Client: A phenylalanine on one helix of bacterial holo-[acyl-carrier-protein] synthase sits right beside a lysine, an oily ring next to a charge. What suits such a site?

The target: MLGCDIIEIERIEKSILKFGDNFLKHILSDNEIVLYNKRGKKAEFAAGRFAAKEAVSKALGTGIGIDYRFTDIEILPNEHGKPYVYLKSQKKENIEISISHSRMNAVAVCIIKEAE

The starting antibody Fv: VH: DVQLQESGPSLVKPSQTLSLTCSVTGDSLTIGFWSWIRKFPGNRLEYMGYVFYDGSAFYNPSLKSRISITRDTSKNQYYLDLNSVTTEDTATYYCANLLDDYWGQGTLVTVSA VL: DIVLTQSPATLSVTPGNSVSLSCRASQSVSNKLHWYQQKSHESPRLLIKFASESVSGIPSRFSGSGSGTDFTLSINSVETEDFGMYFCQQNSGDPLTFGGGTKLEIK

Here is the predicted structure of the unmutated complex.
């Protein structure tokens, strides 16, 4: 199962500038907000997570919605920096995610190795 | 360019549910606070609430037990349901995206027996 | 709720004169105060964002000032097209709130 997404970083940045934490709480879990703050409160971090969570939801075949909201999908690194996907706080080792960005866009690709 | 347009009944009886649709054209329903705002007779504006792209929502506490705002990304629409209306709910209802300053034309809804 | 008190409620002005409209917040909203114009039978239109920032397509005769709790919208040399309602709106606290409005009318 494969999913991907791309988002303009500027769209995320504009939302953060206008609505601040109220916007971030819709995109990022509490744990991810801690990480966002530690990494300098960068719009590309939030954009990368947005794209990653969209990619996960597409790979699951559900789309973002009632089954999984943005905050139900967490992408957190281990001690070595490798990202792991958590769905409703359950670690999903069969879900692999890769996030990249340029100056203007964030892109993410999700692969689910086992049919679900 | 993005356009928002409200549709729904112009007259609703007391105790019924007011249901409105906002149709978004010119772009996809995307990141933002897809809002409903109403203007009462006498020009008072009230922010009713929003739905976010992932279906999460915020409701003004003054309306919380009566209001539901939902969306359908496949139809590029979002919706207002306001339950148990009274004549005090008579207003012009706007759908809006305040991030980009997009407003619908507004639709007058009268609540009358 | 954060209450926005606008004064005066009605302002009568001869075209060509300048006016100032006041908005006072019940607690600090920092610079998260925005000004809207609404003419009869039209939707609100954003005039000034973040207290003083200009908006593309809005005439330069509109300007905003203030921060915290006290805000002013200034209109230099009012034109006949400027008559209508003016609202301030804050997004510092939930729920978002609007002021009661100032009606600008011809003297």
């Amino acid at each position: 199962m494969l999913g991907c997404d791309i988002i303009e970083i500027e769209r995320i940045e504009k939302s953060i500038l206008k609505f601040g934490d109220n916007f971030l709480k819709h995109i990022l879990s509490d744990n991810e907000i801690v990480l966002y703050n530690k990494r300098g409160k960068k719009a590309e971090f939030a954009a990368g997570r947005f794209a990653a969570k969209e990619a996960v939801s597409k790979a699951l075949g559900t789309g973002i919605g009632i089954d999984y909201r943005f905050t139900d999908i967490e992408i957190l690194p281990n001690e070595h920096g490798k990202p792991y996907v958590y769905l409703k706080s359950q670690k999903k080792e069969n879900i692999e995610i890769s996030i990249s960005h340029s100056r203007m866009n964030a892109v993410a690709v999700c692969i689910i190795k086992e049919a679900e | 360019d993005v356009q928002l347009q409200e549709s729904g009944p112009s007259l609703v009886k007391p105790s019924q549910t007011l249901s409105l649709t906002c149709s978004v054209t010119g772009d996809s329903l995307t990141i933002g606070f897809w809002s409903w705002i109403r203007k009462f007779p006498g020009n008072r504006l009230e922010y009713m609430g929003y739905v976010f792209y992932d279906g999460s929502a915020f409701y003004n506490p003054s309306l919380k037990s009566r209001i539901s705002i939902t969306r359908d990304t496949s139809k590029n629409q979002y919706y207002l349901d306001l339950n148990s209306v009274t004549t005090e709910d008579t207003a012009t209802y706007y759908c809006a995206n305040l991030l980009d300053d997009y407003w619908g034309q507004g639709t007058l809804v009268t609540v009358s027996a | 709720d954060i209450v926005l008190t606008q004064s005066p409620a009605t302002l009568s002005v001869t075209p060509g004169n300048s006016v100032s409209l006041s908005c006072r917040a019940s607690q600090s909203v920092s610079n998260k105060l925005h000004w809207y114009q609404q003419k009869s039978h039209e939707s609100p239109r954003l005039l000034i964002k973040f207290a003083s920032e200009s908006v593309s397509g809005i005439p330069s005769r509109f300007s905003g000032s203030g921060s915290g709790t006290d805000f002013t919208l200034s209109i230099n040399s009012v034109e006949t097209e400027d008559f209508g309602m003016y609202f301030c709106q804050q997004n510092s606290g939930d729920p978002l709130t609007f002021g009661g409005g100032t009606k600008l009318e011809i003297k």

Consultant: All structures and binding effects here are computed, and none is measured. H: and L: mark the antibody's heavy and light chains, each numbered sequentially; unprefixed residues, like that Phe19, are the target's.

Client: What about H:Asp27 to Trp, H:Thr30 to Val, H:Phe33 to Asp and H:Asp100 to Phe?

Consultant: H:Asp27 has no steady partner, H:Thr30 grazes Arg11, H:Phe33 lies against Phe19, Phe23 and His26, and H:Asp100 forms a salt bridge with Lys14. Predicted binding is greatly reduced, and no reliable pose emerges. Charge among aromatic rings and the missing bridge are plausible causes.

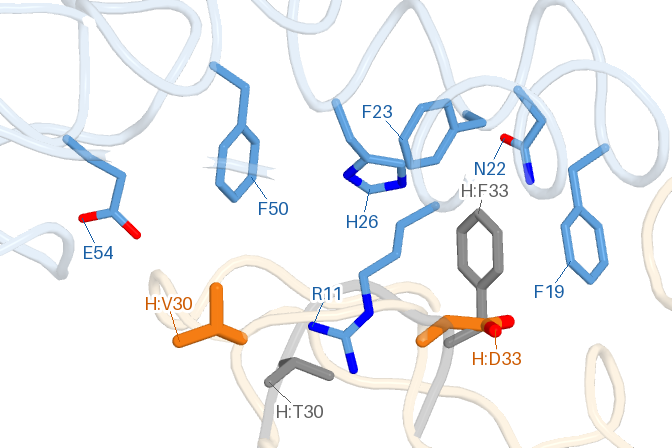
H:Phe33 to Asp and H:Thr30 to Val, overlaid on the earlier pose near Arg11, Phe19 and Phe23, with old side chains gray, new ones orange and target residues blue. Dashes in these pictures mark polar contacts in a single prediction; a bond that most other predictions lack is treated as absent in the text.

Client: And H:Ile31 to Val, H:Phe33 to Leu, H:Leu99 to Val and L:Leu96 to Phe?

Consultant: H:Ile31 touches Phe23 and Phe50, H:Phe33 its aromatic patch, and H:Leu99 Lys14, Ser15, Lys18 and Phe19; L:Leu96 lacks steady contact. The modelled interface improves, making this variant the reference, the design that replacements build on. H:Val31 adds Ile7, Arg11 and Ile12, H:Leu33 keeps only Phe19, H:Val99 loses Ser15, and L:Phe96 reaches Phe19. Smaller hydrophobic groups may seat better alongside the added ring, though no replacement is isolated.

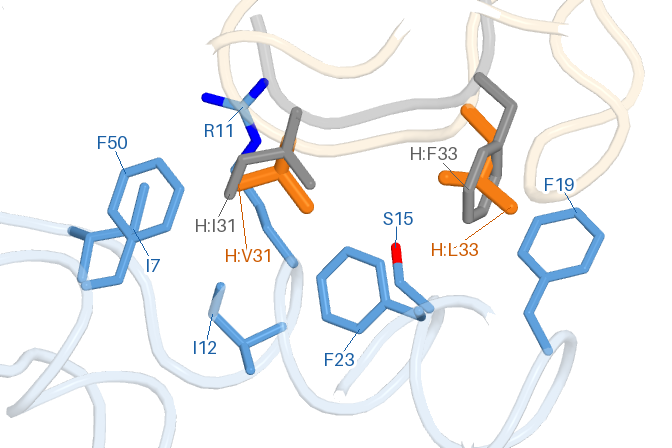
H:Ile31 to Val and H:Phe33 to Leu, near Ile12, Phe19, Phe23 and Phe50.

Client: How about H:Tyr53 to Trp with H:Asp100 to Val?

Consultant: H:Tyr53, in CDR-H2, hydrogen-bonds to Glu54 and touches Ile64 and Phe70; H:Asp100 pairs with Lys14. The modelled interface deteriorates sharply, leaving no dependable pose. Losing both the hydroxyl and the charge probably sacrifices those polar links.

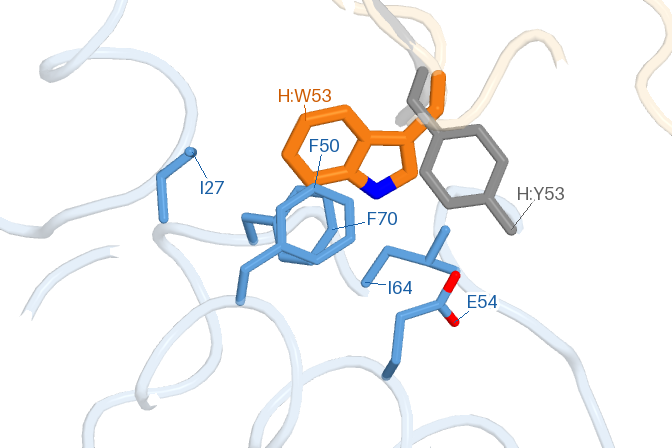
H:Tyr53 to Trp, overlaid on the earlier pose near Glu54, Ile64 and Phe70.

Client: What of H:Gly32 to Asp and L:Asn91 to Thr?

Consultant: H:Gly32 skims Ser15 and Phe23, while L:Asn91 hydrogen-bonds to the Lys18 backbone. Predicted binding is improved, and this becomes the reference. H:Asp32 hydrogen-bonds to Ser15, L:Thr91 keeps the backbone bond while nestling against Lys18 and Phe19, and H:Leu33 gains Phe23. Together these seem to outweigh lost contacts, including H:Arg71's bond to the Ile64 backbone.

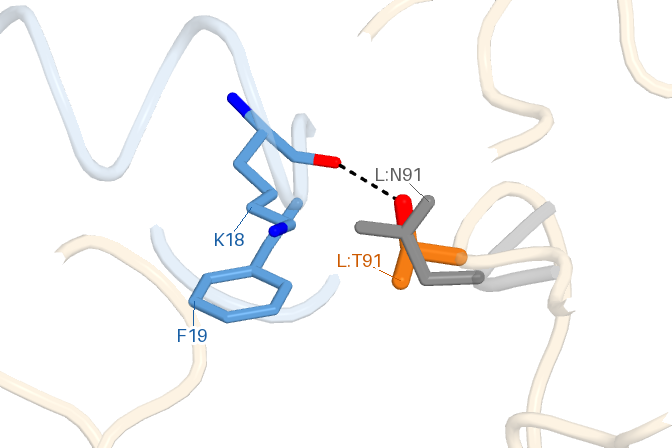
L:Asn91 to Thr, beside Lys18 and Phe19.

Client: And L:Lys32 to Leu with L:Asp94 to Leu?

Consultant: L:Lys32 brushes the stretch from Ile16 to Gly20, and L:Asp94 hydrogen-bonds to Asn22. The modelled interaction gets stronger, so both replacements join the reference. L:Leu32 stays peripheral, while L:Leu94 rests against Asn22, which gains a bond to the L:Ser92 backbone and loses one to H:Tyr50. Removing a positive charge near Lys18 may also help.

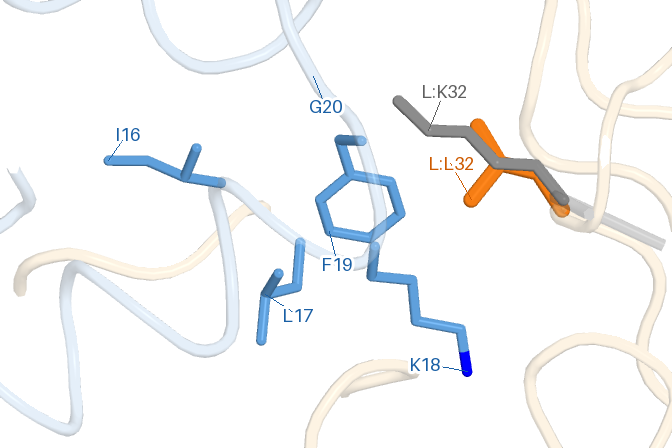
L:Lys32 to Leu, near Leu17 and Lys18.

Client: What happens with H:Asp27 to Thr, H:Val99 to Ala, H:Asp100 to Lys and L:Leu32 to Asp?

Consultant: In the reference, H:Asp27 pairs with Arg11 and H:Asp100 with Lys14. H:Val99 touches Lys14, Ser15 and Phe19, and L:Leu32 grazes Leu17 and Lys18. This variant is expected to be a weaker binder. H:Thr27 hydrogen-bonds to Arg11, H:Ala99 retains only Phe19, and L:Asp32 stays marginal. Both salt bridges vanish, and H:Lys100 approaches Arg11, which probably repels it.

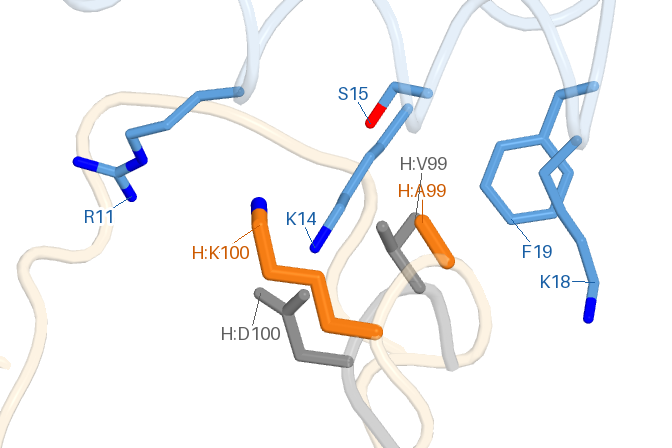
H:Val99 to Ala and H:Asp100 to Lys, near Arg11, Lys14 and Phe19.

Client: How do H:Asp54 to Phe and L:Phe50 to Trp fare?

Consultant: H:Asp54 touches Ile64, Arg69 and Phe70, hydrogen-bonding to the Phe70 backbone; L:Phe50 covers Leu17 and Lys18. The modelled interaction gets much weaker. H:Phe54 meets Glu54, Ile64 and Phe70 without that bond, and L:Trp50 bonds to the Leu17 backbone but leaves Lys18. H:Phe52 and H:Tyr53 lose contacts too, suggesting that bulk disturbs CDR-H2.

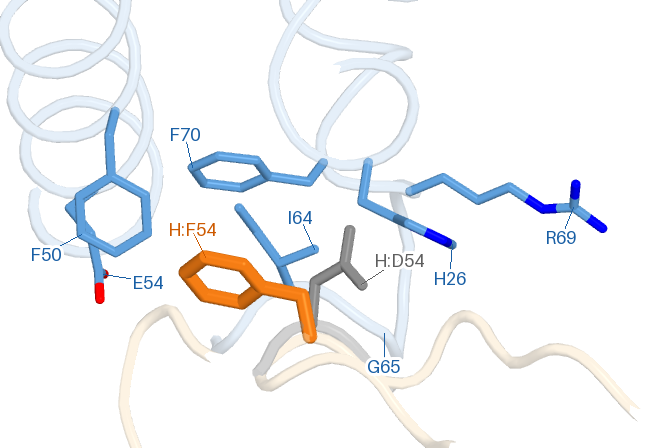
H:Asp54 to Phe, near Ile64, Arg69 and Phe70.

Client: And H:Asp27 to Leu with H:Tyr50 to Thr?

Consultant: H:Asp27 pairs with Arg11, and H:Tyr50 leans on and hydrogen-bonds to His26. Predicted binding is sharply reduced. H:Leu27 hardly reaches Arg11, H:Thr50 meets Phe19, and the pose shifts, pulling H:Val31 off Ile12, Phe23 and Phe50. The original polar links may hold the antibody in register.

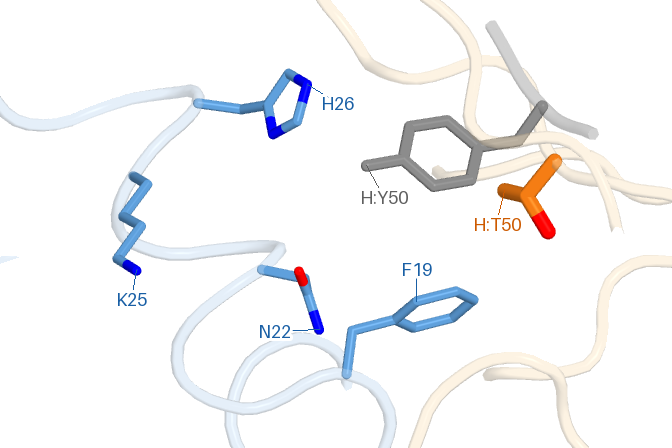
H:Tyr50 to Thr, near Phe19 and His26.

Client: What about H:Ser28 to Tyr and H:Gly55 to Glu?

Consultant: The originals only graze Arg11 and Arg69, respectively. The modelled interface deteriorates. The new side chains are just as marginal, so the contacts offer no explanation.

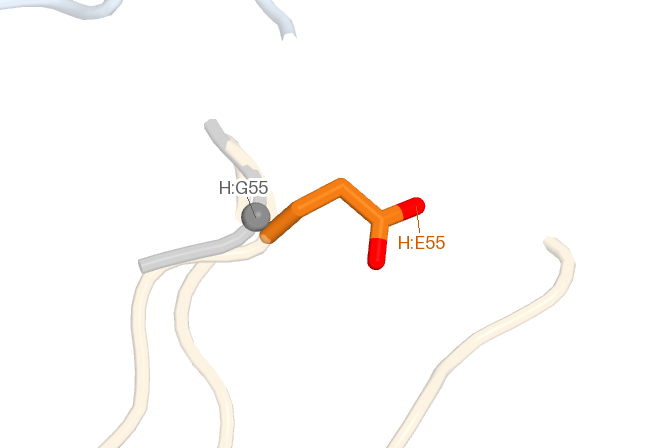
H:Gly55 to Glu, with no target residue near enough to draw.

Client: Take H:Asp27 to Glu, H:Val31 to Gly, L:His34 to Thr and L:Thr91 to Ser.

Consultant: H:Asp27 pairs with Arg11, and H:Val31 touches Arg11, Ile12, Phe23 and Phe50. Both light-chain residues contact Lys18, and L:Thr91 also meets Phe19. Predicted binding is essentially unchanged, and the reference stays. H:Glu27 and L:Ser91 preserve their predecessors' interactions, but H:Gly31 offers little packing, and bonds to Ser15 and Glu54 disappear. New hydrogen bonds, from L:Thr34 to Lys18 and from the CDR-H1 backbone to Arg11, may compensate.

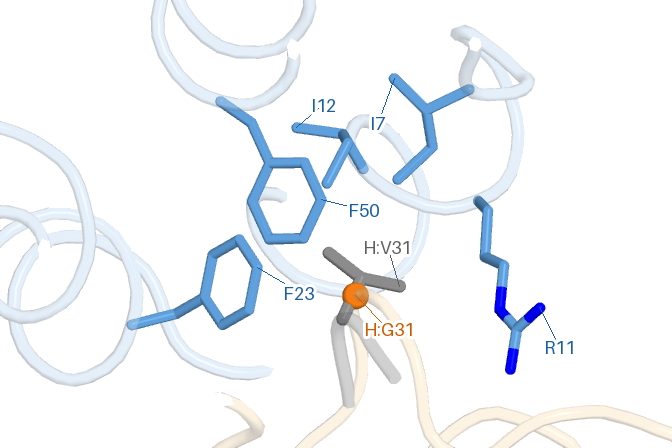
H:Val31 to Gly, near Ile12, Phe23 and Phe50.

Client: And H:Thr30 to Glu with H:Val31 to Tyr?

Consultant: H:Thr30 skims Arg11, and H:Val31 occupies that same largely hydrophobic patch. The modelled interaction is about as strong as before, so neither is kept. H:Tyr31 touches Ile7, Arg11 and Phe50, perhaps offsetting the like charge that H:Glu30 brings near Glu54.

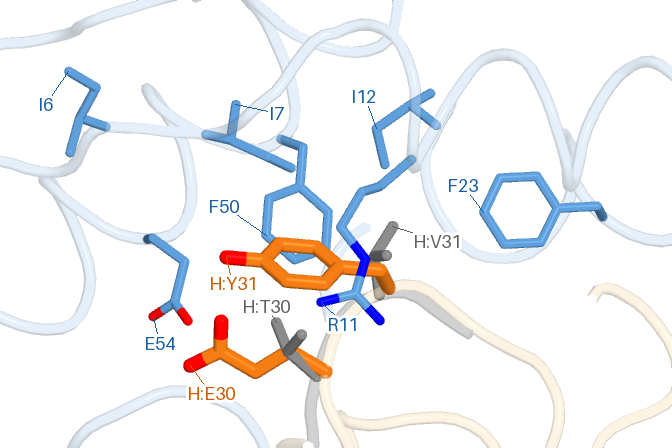
H:Val31 to Tyr and H:Thr30 to Glu, near Ile7, Arg11, Phe50 and Glu54.

Client: What of H:Phe52 to Gln and H:Val99 to His?

Consultant: H:Phe52 nests among Phe23, His26, Ile27 and Phe70; H:Val99 meets Lys14, Ser15 and Phe19. This is expected to be a much weaker binder. H:Gln52 keeps only His26, while H:His99 bonds to Ser15 but leaves Lys14. Vacating the hydrophobic pocket is a likely cost.

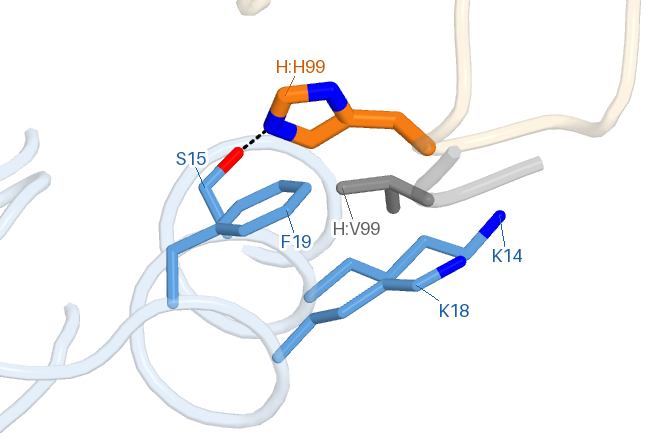
H:Val99 to His, near Lys14, Ser15 and Phe19.

Client: How about H:Phe52 to Asn, H:Tyr53 to Leu, H:Leu98 to Tyr and L:Phe50 to Glu?

Consultant: H:Phe52 fills that pocket, H:Tyr53 contacts Phe50, Glu54, Ile64 and Phe70, the H:Leu98 backbone bonds to Lys18, and L:Phe50 covers Leu17 and Lys18. The modelled interface deteriorates severely. With no trustworthy pose, I can only suspect the loss of the original aromatic rings.

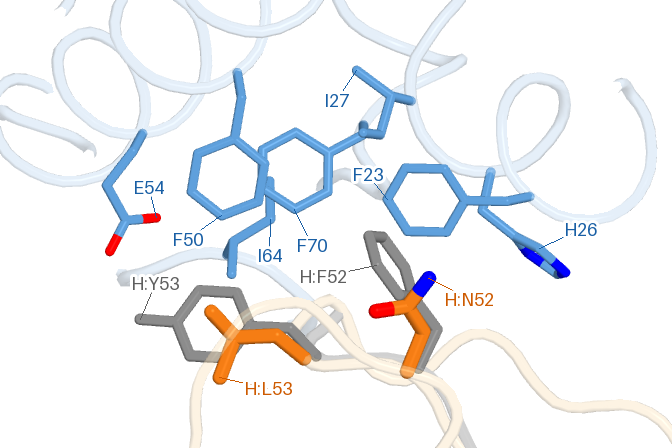
H:Phe52 to Asn and H:Tyr53 to Leu, overlaid on the earlier pose near Phe23, Glu54 and Phe70.

Client: And H:Val31 to Met, H:Leu33 to Val, H:Val99 to Ser and L:Thr91 to Phe?

Consultant: H:Val31 spans Arg11, Ile12, Phe23 and Phe50; the others surround Phe19, with L:Thr91 bonding to the Lys18 backbone. Predicted binding is greatly reduced. H:Met31 retains only Arg11, H:Val33 holds Phe19 and Phe23, and H:Ser99 and L:Phe91 leave Phe19. New bonds to Ser15 and Lys18 apparently cannot repay the lost packing and the earlier Lys18 bonds.

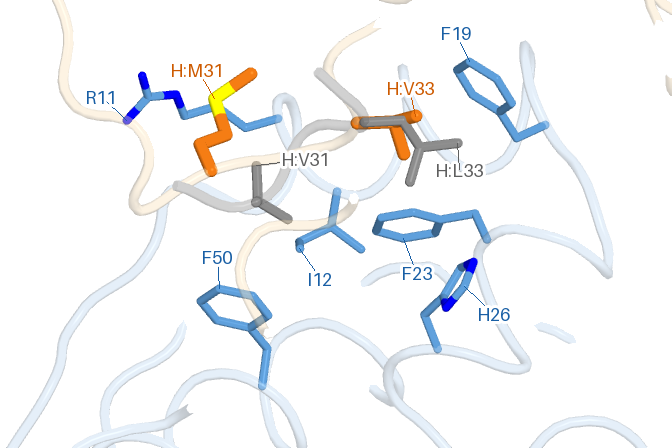
H:Val31 to Met and H:Leu33 to Val, near Arg11, Phe19 and Phe23.

Client: What about H:Ser28 to Asp, H:Leu33 to Met, H:Phe52 to Tyr and L:Ser92 to Tyr?

Consultant: H:Ser28 grazes Arg11, H:Leu33 touches Phe19 and Phe23, H:Phe52 fills its pocket, and the L:Ser92 backbone bonds to Asn22. The modelled interaction gets weaker. The heavy-chain replacements keep the same partners, but the Asn22 bond and H:Asp32's bond to Ser15 disappear, which may explain the decline.

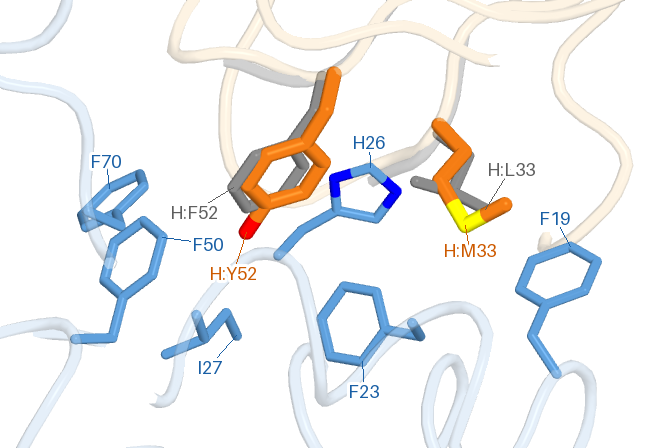
H:Phe52 to Tyr and H:Leu33 to Met, near Phe19, Phe23, His26 and Phe70.

Client: Which design comes out best?

Consultant: The reference carrying H:Val31, H:Asp32, H:Leu33, H:Val99, L:Leu32, L:Thr91, L:Leu94 and L:Phe96. It is expected to be a much stronger binder than the start.

Its sequence: VH: DVQLQESGPSLVKPSQTLSLTCSVTGDSLTVDLWSWIRKFPGNRLEYMGYVFYDGSAFYNPSLKSRISITRDTSKNQYYLDLNSVTTEDTATYYCANLVDDYWGQGTLVTVSA VL: DIVLTQSPATLSVTPGNSVSLSCRASQSVSNLLHWYQQKSHESPRLLIKFASESVSGIPSRFSGSGSGTDFTLSINSVETEDFGMYFCQQTSGLPFTFGGGTKLEIK

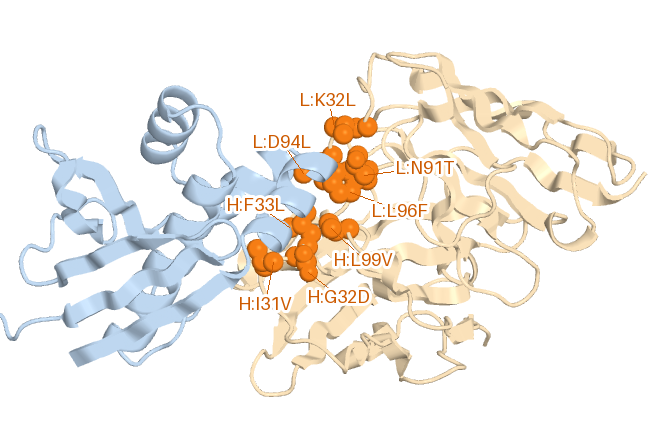
The final complex, with the target pale blue, the binder pale orange and side chains that differ from the start as orange spheres.

Client: So what does this target want?

Consultant: The predictions favor aromatic H:Phe52 and H:Tyr53 near Phe70, with H:Leu33, H:Val99, L:Thr91 and L:Phe96 enclosing Phe19, and L:Phe50 against Leu17 and Lys18. Around that core they favor acids at H:27, H:32 and H:100 facing Arg11 and Lys14, plus hydrogen bonds from H:Tyr50 to His26, H:Tyr53 to Glu54, H:Asp54 to the Phe70 backbone, and a small polar L:91 to the Lys18 backbone. H:31 tolerates varied sizes in some combinations.

They disfavor polar replacements in the hydrophobic core, extra bulk at H:53, H:54 or L:91, and losing the acid at H:100. Because the replacements come in groups, each single-position preference remains an inference.